The target was a nucleotide modification associated domain-containing protein from Gottschalkiaceae.

Target sequence: MIEFVEDSEEADNVYVDNNYTYVDNDKIRLHEGICKSLNHMYRAKNADYGDSFTKVREEYPNVVLIHLMEKIERLKTIDKNMTTKVDESREDTLKDIANYCIMELVEMQMENK

Starting nanobody, numbered sequentially along the chain: QVQLVESGGGLVQAGGSLRLSCGASGTWYLISTIGWYRQASGKQRELVASIRSSGQKIYADSVKGRFTISRDNAKNTVYLQMNSLKPEDTAVYYCKAREHFLGEVSDYWGQGTQVTVSS

Predicted complex (target, then binder):
Amino acid sequence: MIEFVEDSEEADNVYVDNNYTYVDNDKIRLHEGICKSLNHMYRAKNADYGDSFTKVREEYPNVVLIHLMEKIERLKTIDKNMTTKVDESREDTLKDIANYCIMELVEMQMENK
Amino acid sequence: QVQLVESGGGLVQAGGSLRLSCGASGTWYLISTIGWYRQASGKQRELVASIRSSGQKIYADSVKGRFTISRDNAKNTVYLQMNSLKPEDTAVYYCKAREHFLGEVSDYWGQGTQVTVSS
Repeated sequence: MIEFVEDSEEADNVYVDNNYTYVDNDKIRLHEGICKSLNHMYRAKNADYGDSFTKVREEYPNVVLIHLMEKIERLKTIDKNMTTKVDESREDTLKDIANYCIMELVEMQMENK
Repeated sequence: QVQLVESGGGLVQAGGSLRLSCGASGTWYLISTIGWYRQASGKQRELVASIRSSGQKIYADSVKGRFTISRDNAKNTVYLQMNSLKPEDTAVYYCKAREHFLGEVSDYWGQGTQVTVSS
């Protein structure tokens, strides 16, 4: 029971956190919005990249680490230059890191099915 | 595969204002940067203003304080408000969108809209 459920067939066990509700917190709202944006990006490209990532990962199980190492080196370069003129922006690099991490988590769940 | 449609160009007197619009169709969420470039007759195309998905804005020095870029994510549209227009702002203005996903970059251009500022 780890699946995200919207119209749950198991809906009677909805979690409500009595210690905080969904307060109008700018950080919480922004975090949710960014997560939704990452999912929309992945949906738009899933047919092209989802299968490719899975296939490469089968041959090279550490492929996500390689991608992350490249992106981290890119962030280090961007931070040293402190400029907006680089081909890949800091936020583009961060979104790629986040999507690669989420894609790896998806693969791990698919393996347990 | 983003298609870009500019509108709002035209003839205006010096000191006047125009608002350009660029509507984007396709995968709006993949657009990391969208903005405006211009090309005056006999010159190279130059950046005017751009806006990232985060809201970060970049302006050419020649237009700072006069031009304002904005985006409306609900309408998949970017606007360029051009105030205090000068004859040297006369150019064809092009909308450009950059898609980015997992290191892959694609650039898309509109067909351009003419802005003419008369003295």

All structures and outcomes described here were predicted by computation, and none was measured experimentally.

Relative to the starting nanobody, which served as the first parent sequence, Ser32Asn/Gly103Ala probably bound worse. Ser32 in CDR1 had only grazed the target's Asp92, while Gly103 in CDR3 had formed a backbone hydrogen bond with the target's Asp96. The variant could not be placed reliably. Glycine allows backbone angles that alanine disfavors, so the loop may have been strained, although either swap could have been responsible.

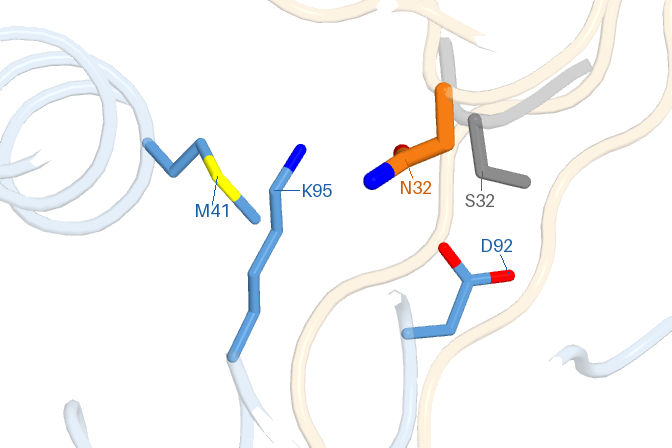
Ser32Asn is shown near Met41, Asp92 and Lys95, with the old side chain in gray, the new one in orange and target residues in blue. These views use one predicted model apiece and draw its polar contacts as dashes; some don't hold up in repeat predictions, and the text doesn't count them.

The CDR2 swaps Arg52Leu/Ser53Asn seemed to leave predicted complex formation about the same. Arg52 had hydrogen-bonded to the target's Ser89 and rested against Glu91, and Ser53 had hydrogen-bonded to its Lys95. Both replacements made only glancing contacts, and the binder shifted, drawing its Thr27 away from the target's Ala44. The lost bonds were apparently dispensable, perhaps because water competes well for exposed polar groups. The parent sequence was retained.

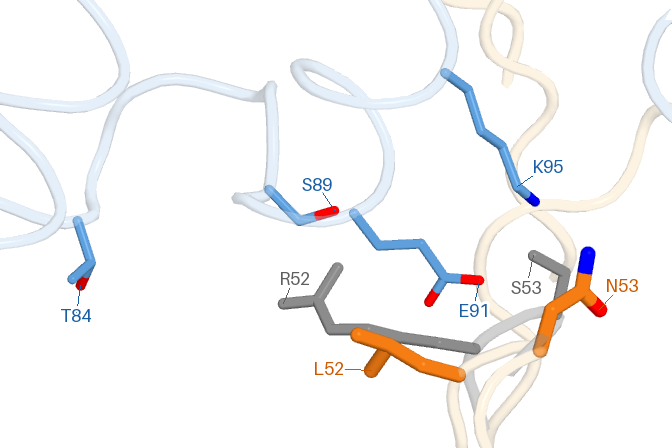
Arg52Leu/Ser53Asn is shown with target residues Thr84, Ser89, Glu91 and Lys95.

For Arg98Pro/Leu102Gln in CDR3, the prediction in a word was worse, and by a wide margin. Arg98 had donated a hydrogen bond to the backbone of the target's Asp87. Leu102 had nestled among the target's Tyr49, Asp96, Tyr100 and Met103, with its backbone bonded to Asp96. No dependable pose emerged. Proline cannot supply arginine's bond, and glutamine brings a polar amide to a largely hydrophobic site, so both swaps were plausible liabilities.

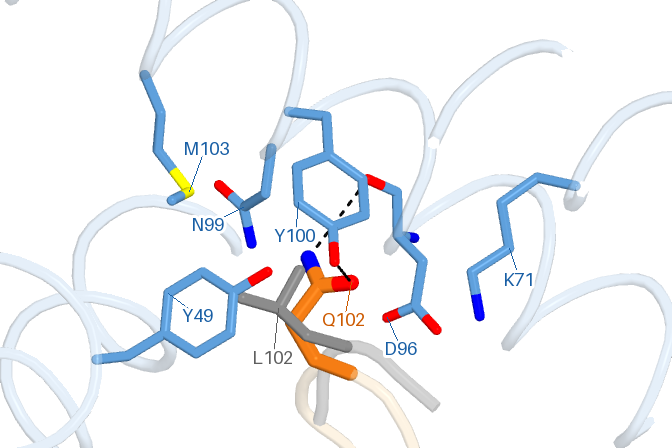
Leu102Gln is shown with target residues Tyr49, Lys71, Asp96, Asn99, Tyr100 and Met103.

In the modelling, Tyr29Ser/Leu102Phe looked like a worse binder than the parent sequence. Tyr29 in CDR1 had lain against the target's His40, which a short serine would reach less easily. Phenylalanine kept position 102 hydrophobic but was larger and flatter than leucine, and may have fitted poorly between the target's Tyr49 and Met103. The new contacts could not be established.

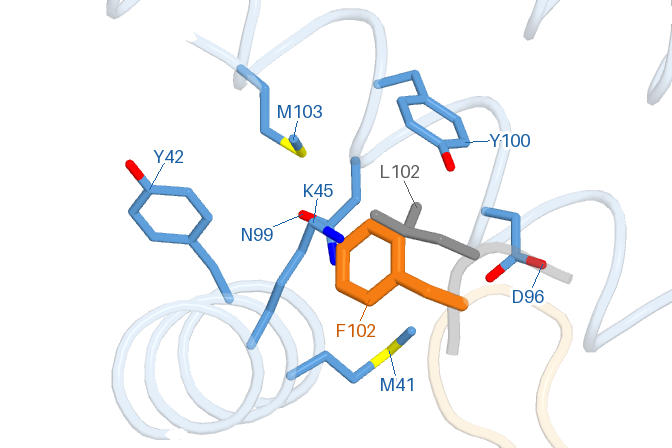
Leu102Phe is shown with target residues including Met41, Lys45, Tyr100 and Met103.

Judged against the parent sequence, Ser54Arg/Leu102Phe conferred greatly diminished predicted binding. Ser54 in CDR2 had held the target's Glu91 through both backbone and side-chain hydrogen bonds. Arginine complements glutamate in charge, but was perhaps too long for this close arrangement. The binding mode was unresolved, and the second failure involving Phe102 added to the suspicion against that swap.

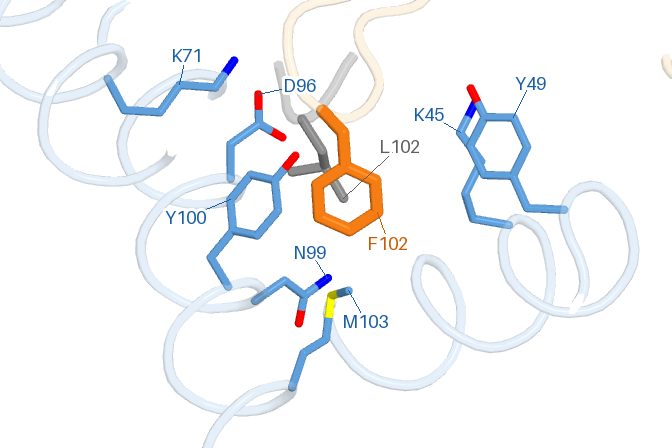
Leu102Phe is shown with target residues including Tyr49, Asp96, Tyr100 and Met103.

Ser32Arg/Ser53Leu was predicted to bind far worse than the parent sequence. The swaps put a long, charged side chain at the binder position bordering the target's Asp92 and removed the hydroxyl that bonded to its Lys95. No convincing complex was obtained. Because that bond had been lost earlier without evident cost, crowding at position 32 was a reasonable, though unproven, explanation.

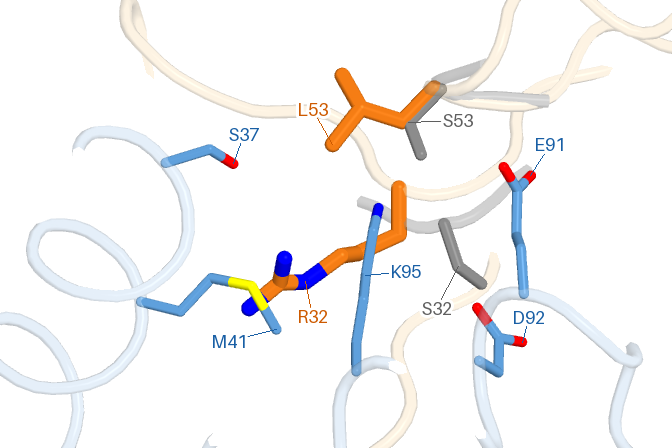
Ser32Arg/Ser53Leu, laid onto the earlier pose, is shown with target residues Ser37, Met41, Glu91, Asp92 and Lys95.

Ile58Leu/Leu102Tyr seemed, by computation, to strongly disfavor complex formation, and its placement was uncertain. Ile58 in CDR2 had no steady contact with the target, and its replacement was conservative. Suspicion therefore fell on the binder's Tyr102, which would have had to fit a ring and a hydroxyl into the space leucine occupied beside the target's Tyr100 and Met103.

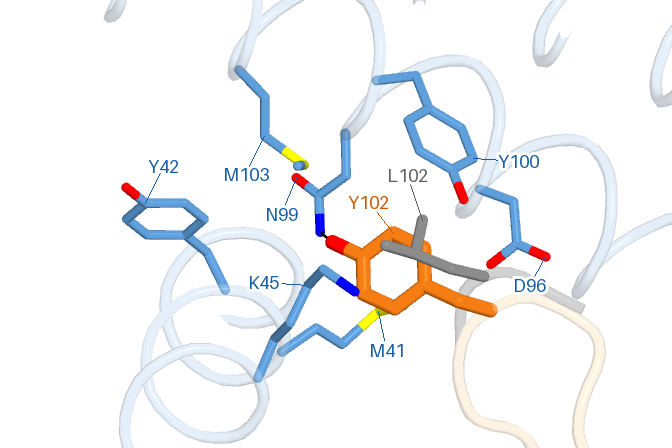
Leu102Tyr is shown with target residues including Asp96, Asn99, Tyr100 and Met103.

Summed up in a word, the prediction for Gln56Tyr/Phe101Tyr was better. In CDR2, Gln56 had only brushed the target's Thr84, whereas Tyr56 settled against its Val86. In CDR3, Tyr101 kept phenylalanine's contacts with the target's Met41, Lys45 and Tyr49, though not Tyr42. The pose shifted, and the binder's Thr27 left the target's Ala44. The gain may have come from the added nonpolar contact or from a more polar ring suiting the surroundings of Lys45. Both swaps were carried forward in the new parent sequence.

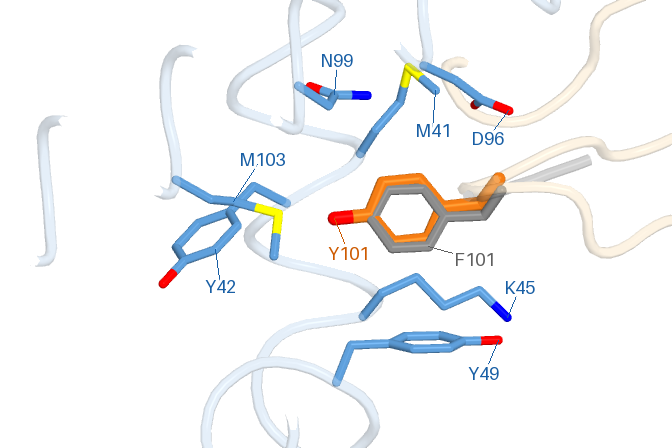
Phe101Tyr is shown with target residues including Met41, Tyr42, Lys45 and Tyr49.

The Tyr56Gln/His100Tyr variant looked like a weaker binder in the predictions. Restoring Gln56 gave up the contact with the target's Val86. In CDR3, His100 had touched the target's Asp92 and hydrogen-bonded to Asp96, and tyrosine kept both interactions while adding a bond to Glu88. As the pose moved, the binder's Arg52 traded contact with the target's Glu88 for a bond to Ser89. The extra bonds brought no net benefit, possibly because Tyr56 was missed or histidine better suited this acidic patch.

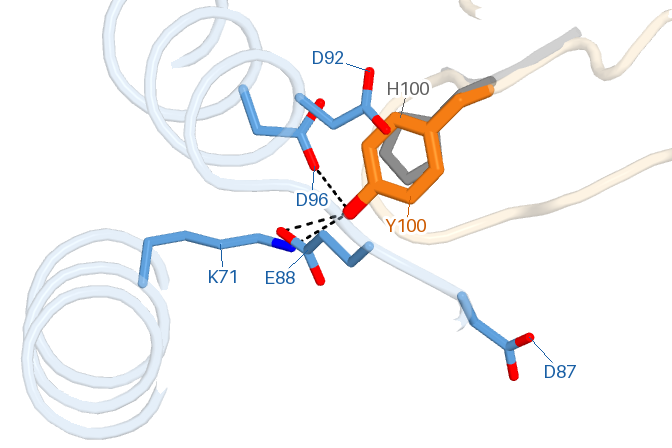
His100Tyr is shown with target residues Lys71, Asp87, Glu88, Asp92 and Asp96.

Leu30Ile/Tyr101Gln conferred much poorer modelled binding than the parent sequence. Leu30 in CDR1 and Tyr101 in CDR3 had together covered the target's Met41 and Lys45, with Tyr101 also reaching Tyr49. The variant had no well-defined pose. Isoleucine branches closer to the backbone and glutamine lacks a broad ring, so either could have disrupted this shared nonpolar surface.

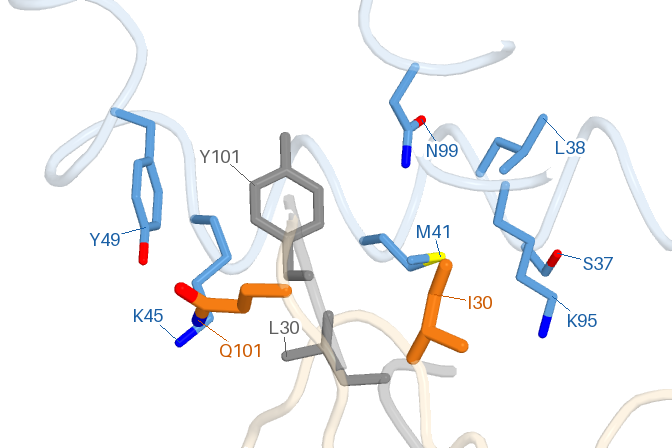
Leu30Ile/Tyr101Gln, laid onto the earlier pose, is shown with target residues including Met41, Lys45 and Tyr49.

Relative to the parent sequence, Tyr29Glu/Tyr101Ile was expected to bind far worse. Glu29 kept tyrosine's contact with the target's His40 but not Ser37, and Ile101 touched Ala44 and Lys45 instead of spanning Met41, Lys45 and Tyr49. In the shifted pose, the binder's Ser32 gained a bond to the target's Asp92, and its Leu30 moved from Lys45 toward His40. The binder's Leu102 lost both its Tyr49 contact and its backbone bond to Asp96, suggesting that the ring at 101 had helped to seat its neighbor.

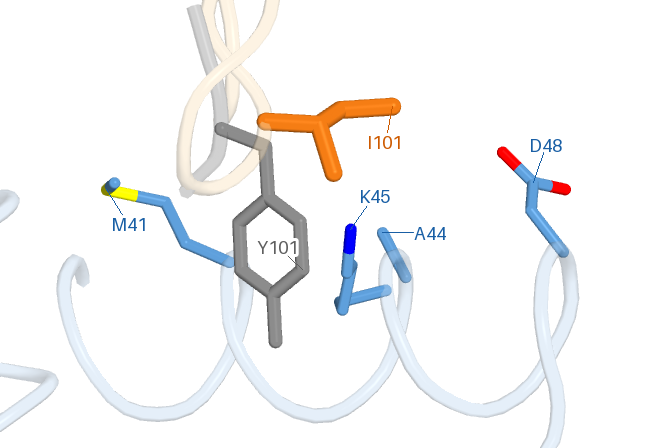
Tyr101Ile is shown with target residues Met41, Ala44, Lys45 and Asp48, with the old binder laid onto the new pose.

Arg52Lys/Leu102Arg appeared to weigh heavily against complex formation in the model. In this parent sequence, Arg52 had bonded to the backbone of the target's Val86 and Asp87 and lain along Glu88 and Glu91. Lysine preserved its charge but offered fewer bonding geometries. No trustworthy pose was found. Since position 52 had earlier accepted leucine, the likelier cause was placing a charge at 102, among the target's Tyr49, Tyr100 and Met103, even with Asp96 nearby.

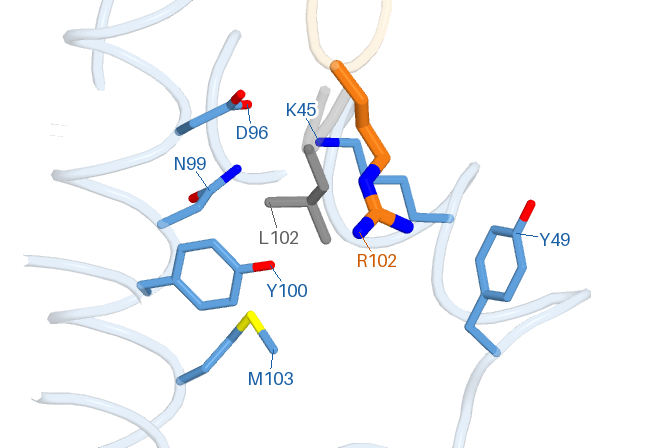
Leu102Arg is shown with target residues including Tyr49, Asp96, Tyr100 and Met103.

For Tyr29Glu/Ser53Trp, the predicted verdict in a word was better. Glu29 retained tyrosine's contacts with the target's Ser37 and His40 and added a hydrogen bond to His40. Trp53 exchanged serine's bond to the target's Lys95 for contact with both Lys95 and Ile34, its large ring presumably covering their nonpolar carbons. The pose adjusted, returning the binder's Thr27 to the target's Ala44 and bringing its Ser54 against Glu91. Both swaps entered the parent sequence. This result also pointed to Ile101, rather than Glu29, as the main problem in their earlier pairing.

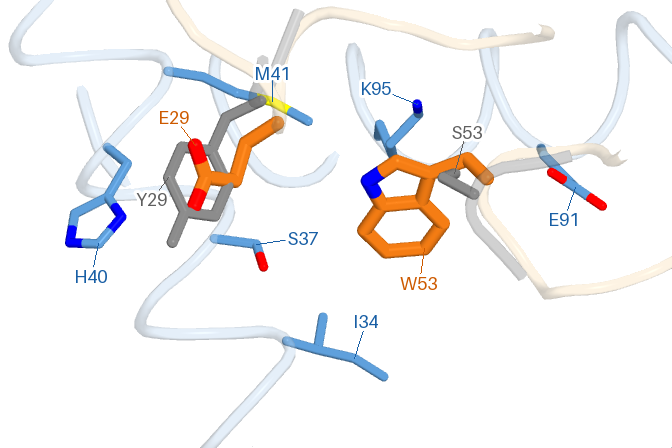
Tyr29Glu/Ser53Trp is shown with target residues including Ile34, Ser37, His40 and Lys95, with the old binder laid onto the new pose.

The double reversion Glu29Tyr/Tyr56Gln looked, as modelled, like a worse binder than the new parent sequence. Tyr29 still touched the target's His40, but the hydrogen bond and the Ser37 contact disappeared, and the binder's Thr27 slipped off the target's Ala44. Tyr56 had no longer been making a steady contact, and Gln56 merely skimmed the target's Glu91. The contacts thus suggested a contribution from Glu29, although both designs that restored Gln56 had fared worse.

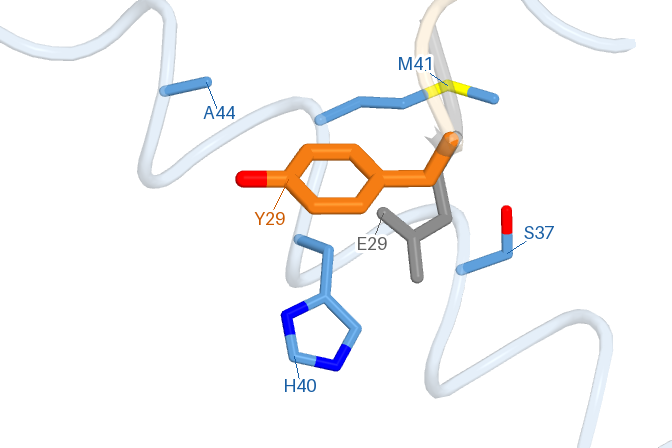
Glu29Tyr is shown with target residues Ser37, His40, Met41 and Ala44.

Judged against the parent sequence, Leu30Trp/Tyr101Val sharply reduced predicted binding. Trp30 left leucine's site on the target's Met41 and Lys45 for His40, Arg43 and Ala44. Val101, like isoleucine before it, reached only Ala44 and Lys45. In the displaced binder, Trp53 picked up the target's Lys36 and Ser37, while Glu29 lost Ser37 and bonded to His40 through the backbone instead. These contacts apparently could not compensate for both swapped positions losing their hold on Met41.

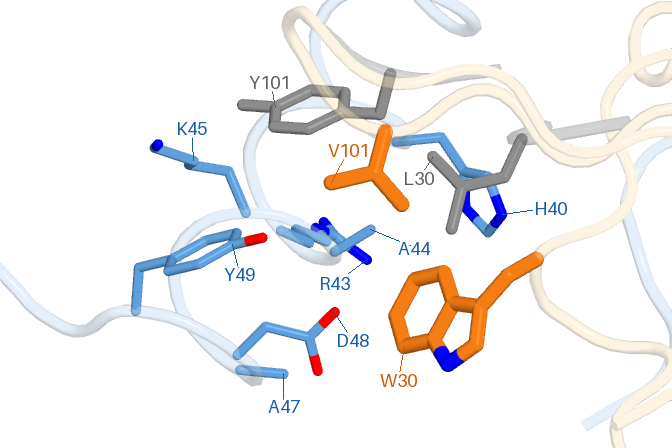
Leu30Trp/Tyr101Val is shown with target residues including His40, Arg43, Ala44, Lys45 and Tyr49.

Ser54Asn/Tyr101Lys probably bound far worse than the parent sequence, and the model could not settle on a pose. Asparagine may have disturbed the close hydrogen bonding between the binder's Ser54 and the target's Glu91. Lysine removed the ring that had spanned the target's Met41, Lys45 and Tyr49 and would have brought a like charge near Lys45.

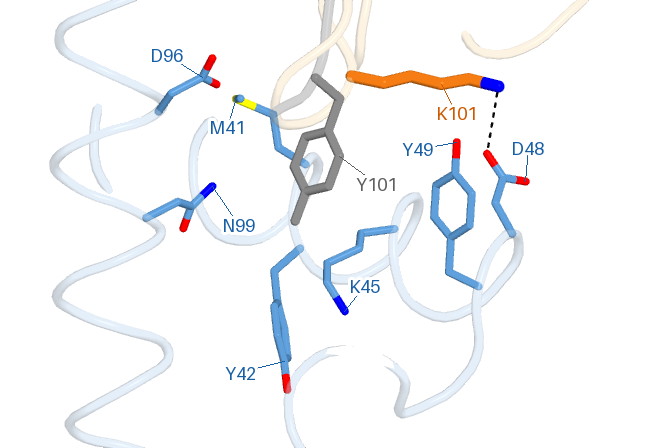
Tyr101Lys is shown with target residues including Met41, Lys45, Asp48 and Tyr49.

The best design overall carried Tyr29Glu/Ser53Trp/Gln56Tyr/Phe101Tyr. It was predicted to bind far better than the starting nanobody, with moderate confidence in the modelled interface.

Its sequence was: QVQLVESGGGLVQAGGSLRLSCGASGTWELISTIGWYRQASGKQRELVASIRWSGYKIYADSVKGRFTISRDNAKNTVYLQMNSLKPEDTAVYYCKAREHYLGEVSDYWGQGTQVTVSS

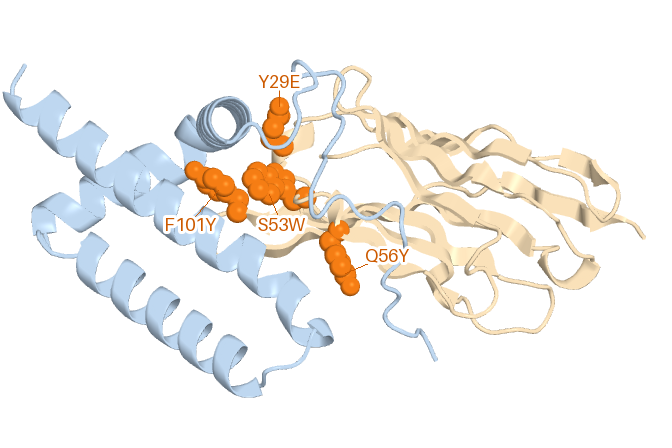
The whole final complex is shown with the target in pale blue, the binder in pale orange and the side chains that differ from the start as orange spheres.

Because the swaps came in pairs, preferences at single positions remained inferences. On this helical surface, the predictions favored a CDR3 with an aromatic ring at 101 across the target's Met41, Lys45 and Tyr49, and leucine at 102 among Tyr49, Tyr100 and Met103. The binder's His100 and the backbones of Leu102 and Gly103 bonded to the target's Asp96, and its Glu104 bonded to Tyr49. In CDR1, the predictions favored leucine at 30 over the target's Met41 and Lys45, and glutamate at 29 as a partner for His40. In CDR2, they favored tryptophan at 53 against the target's Ile34 and Lys95 and a small hydroxyl at 54 for Glu91. Tyrosine at 56 was also preferred, although the final contacts did not explain why, and position 52 seemed more tolerant. The predictions argued most consistently against nonaromatic residues at 101 and aromatic, polar or charged residues at 102, and more tentatively against replacing Leu30 or enlarging Ser32, Ser54 or Gly103.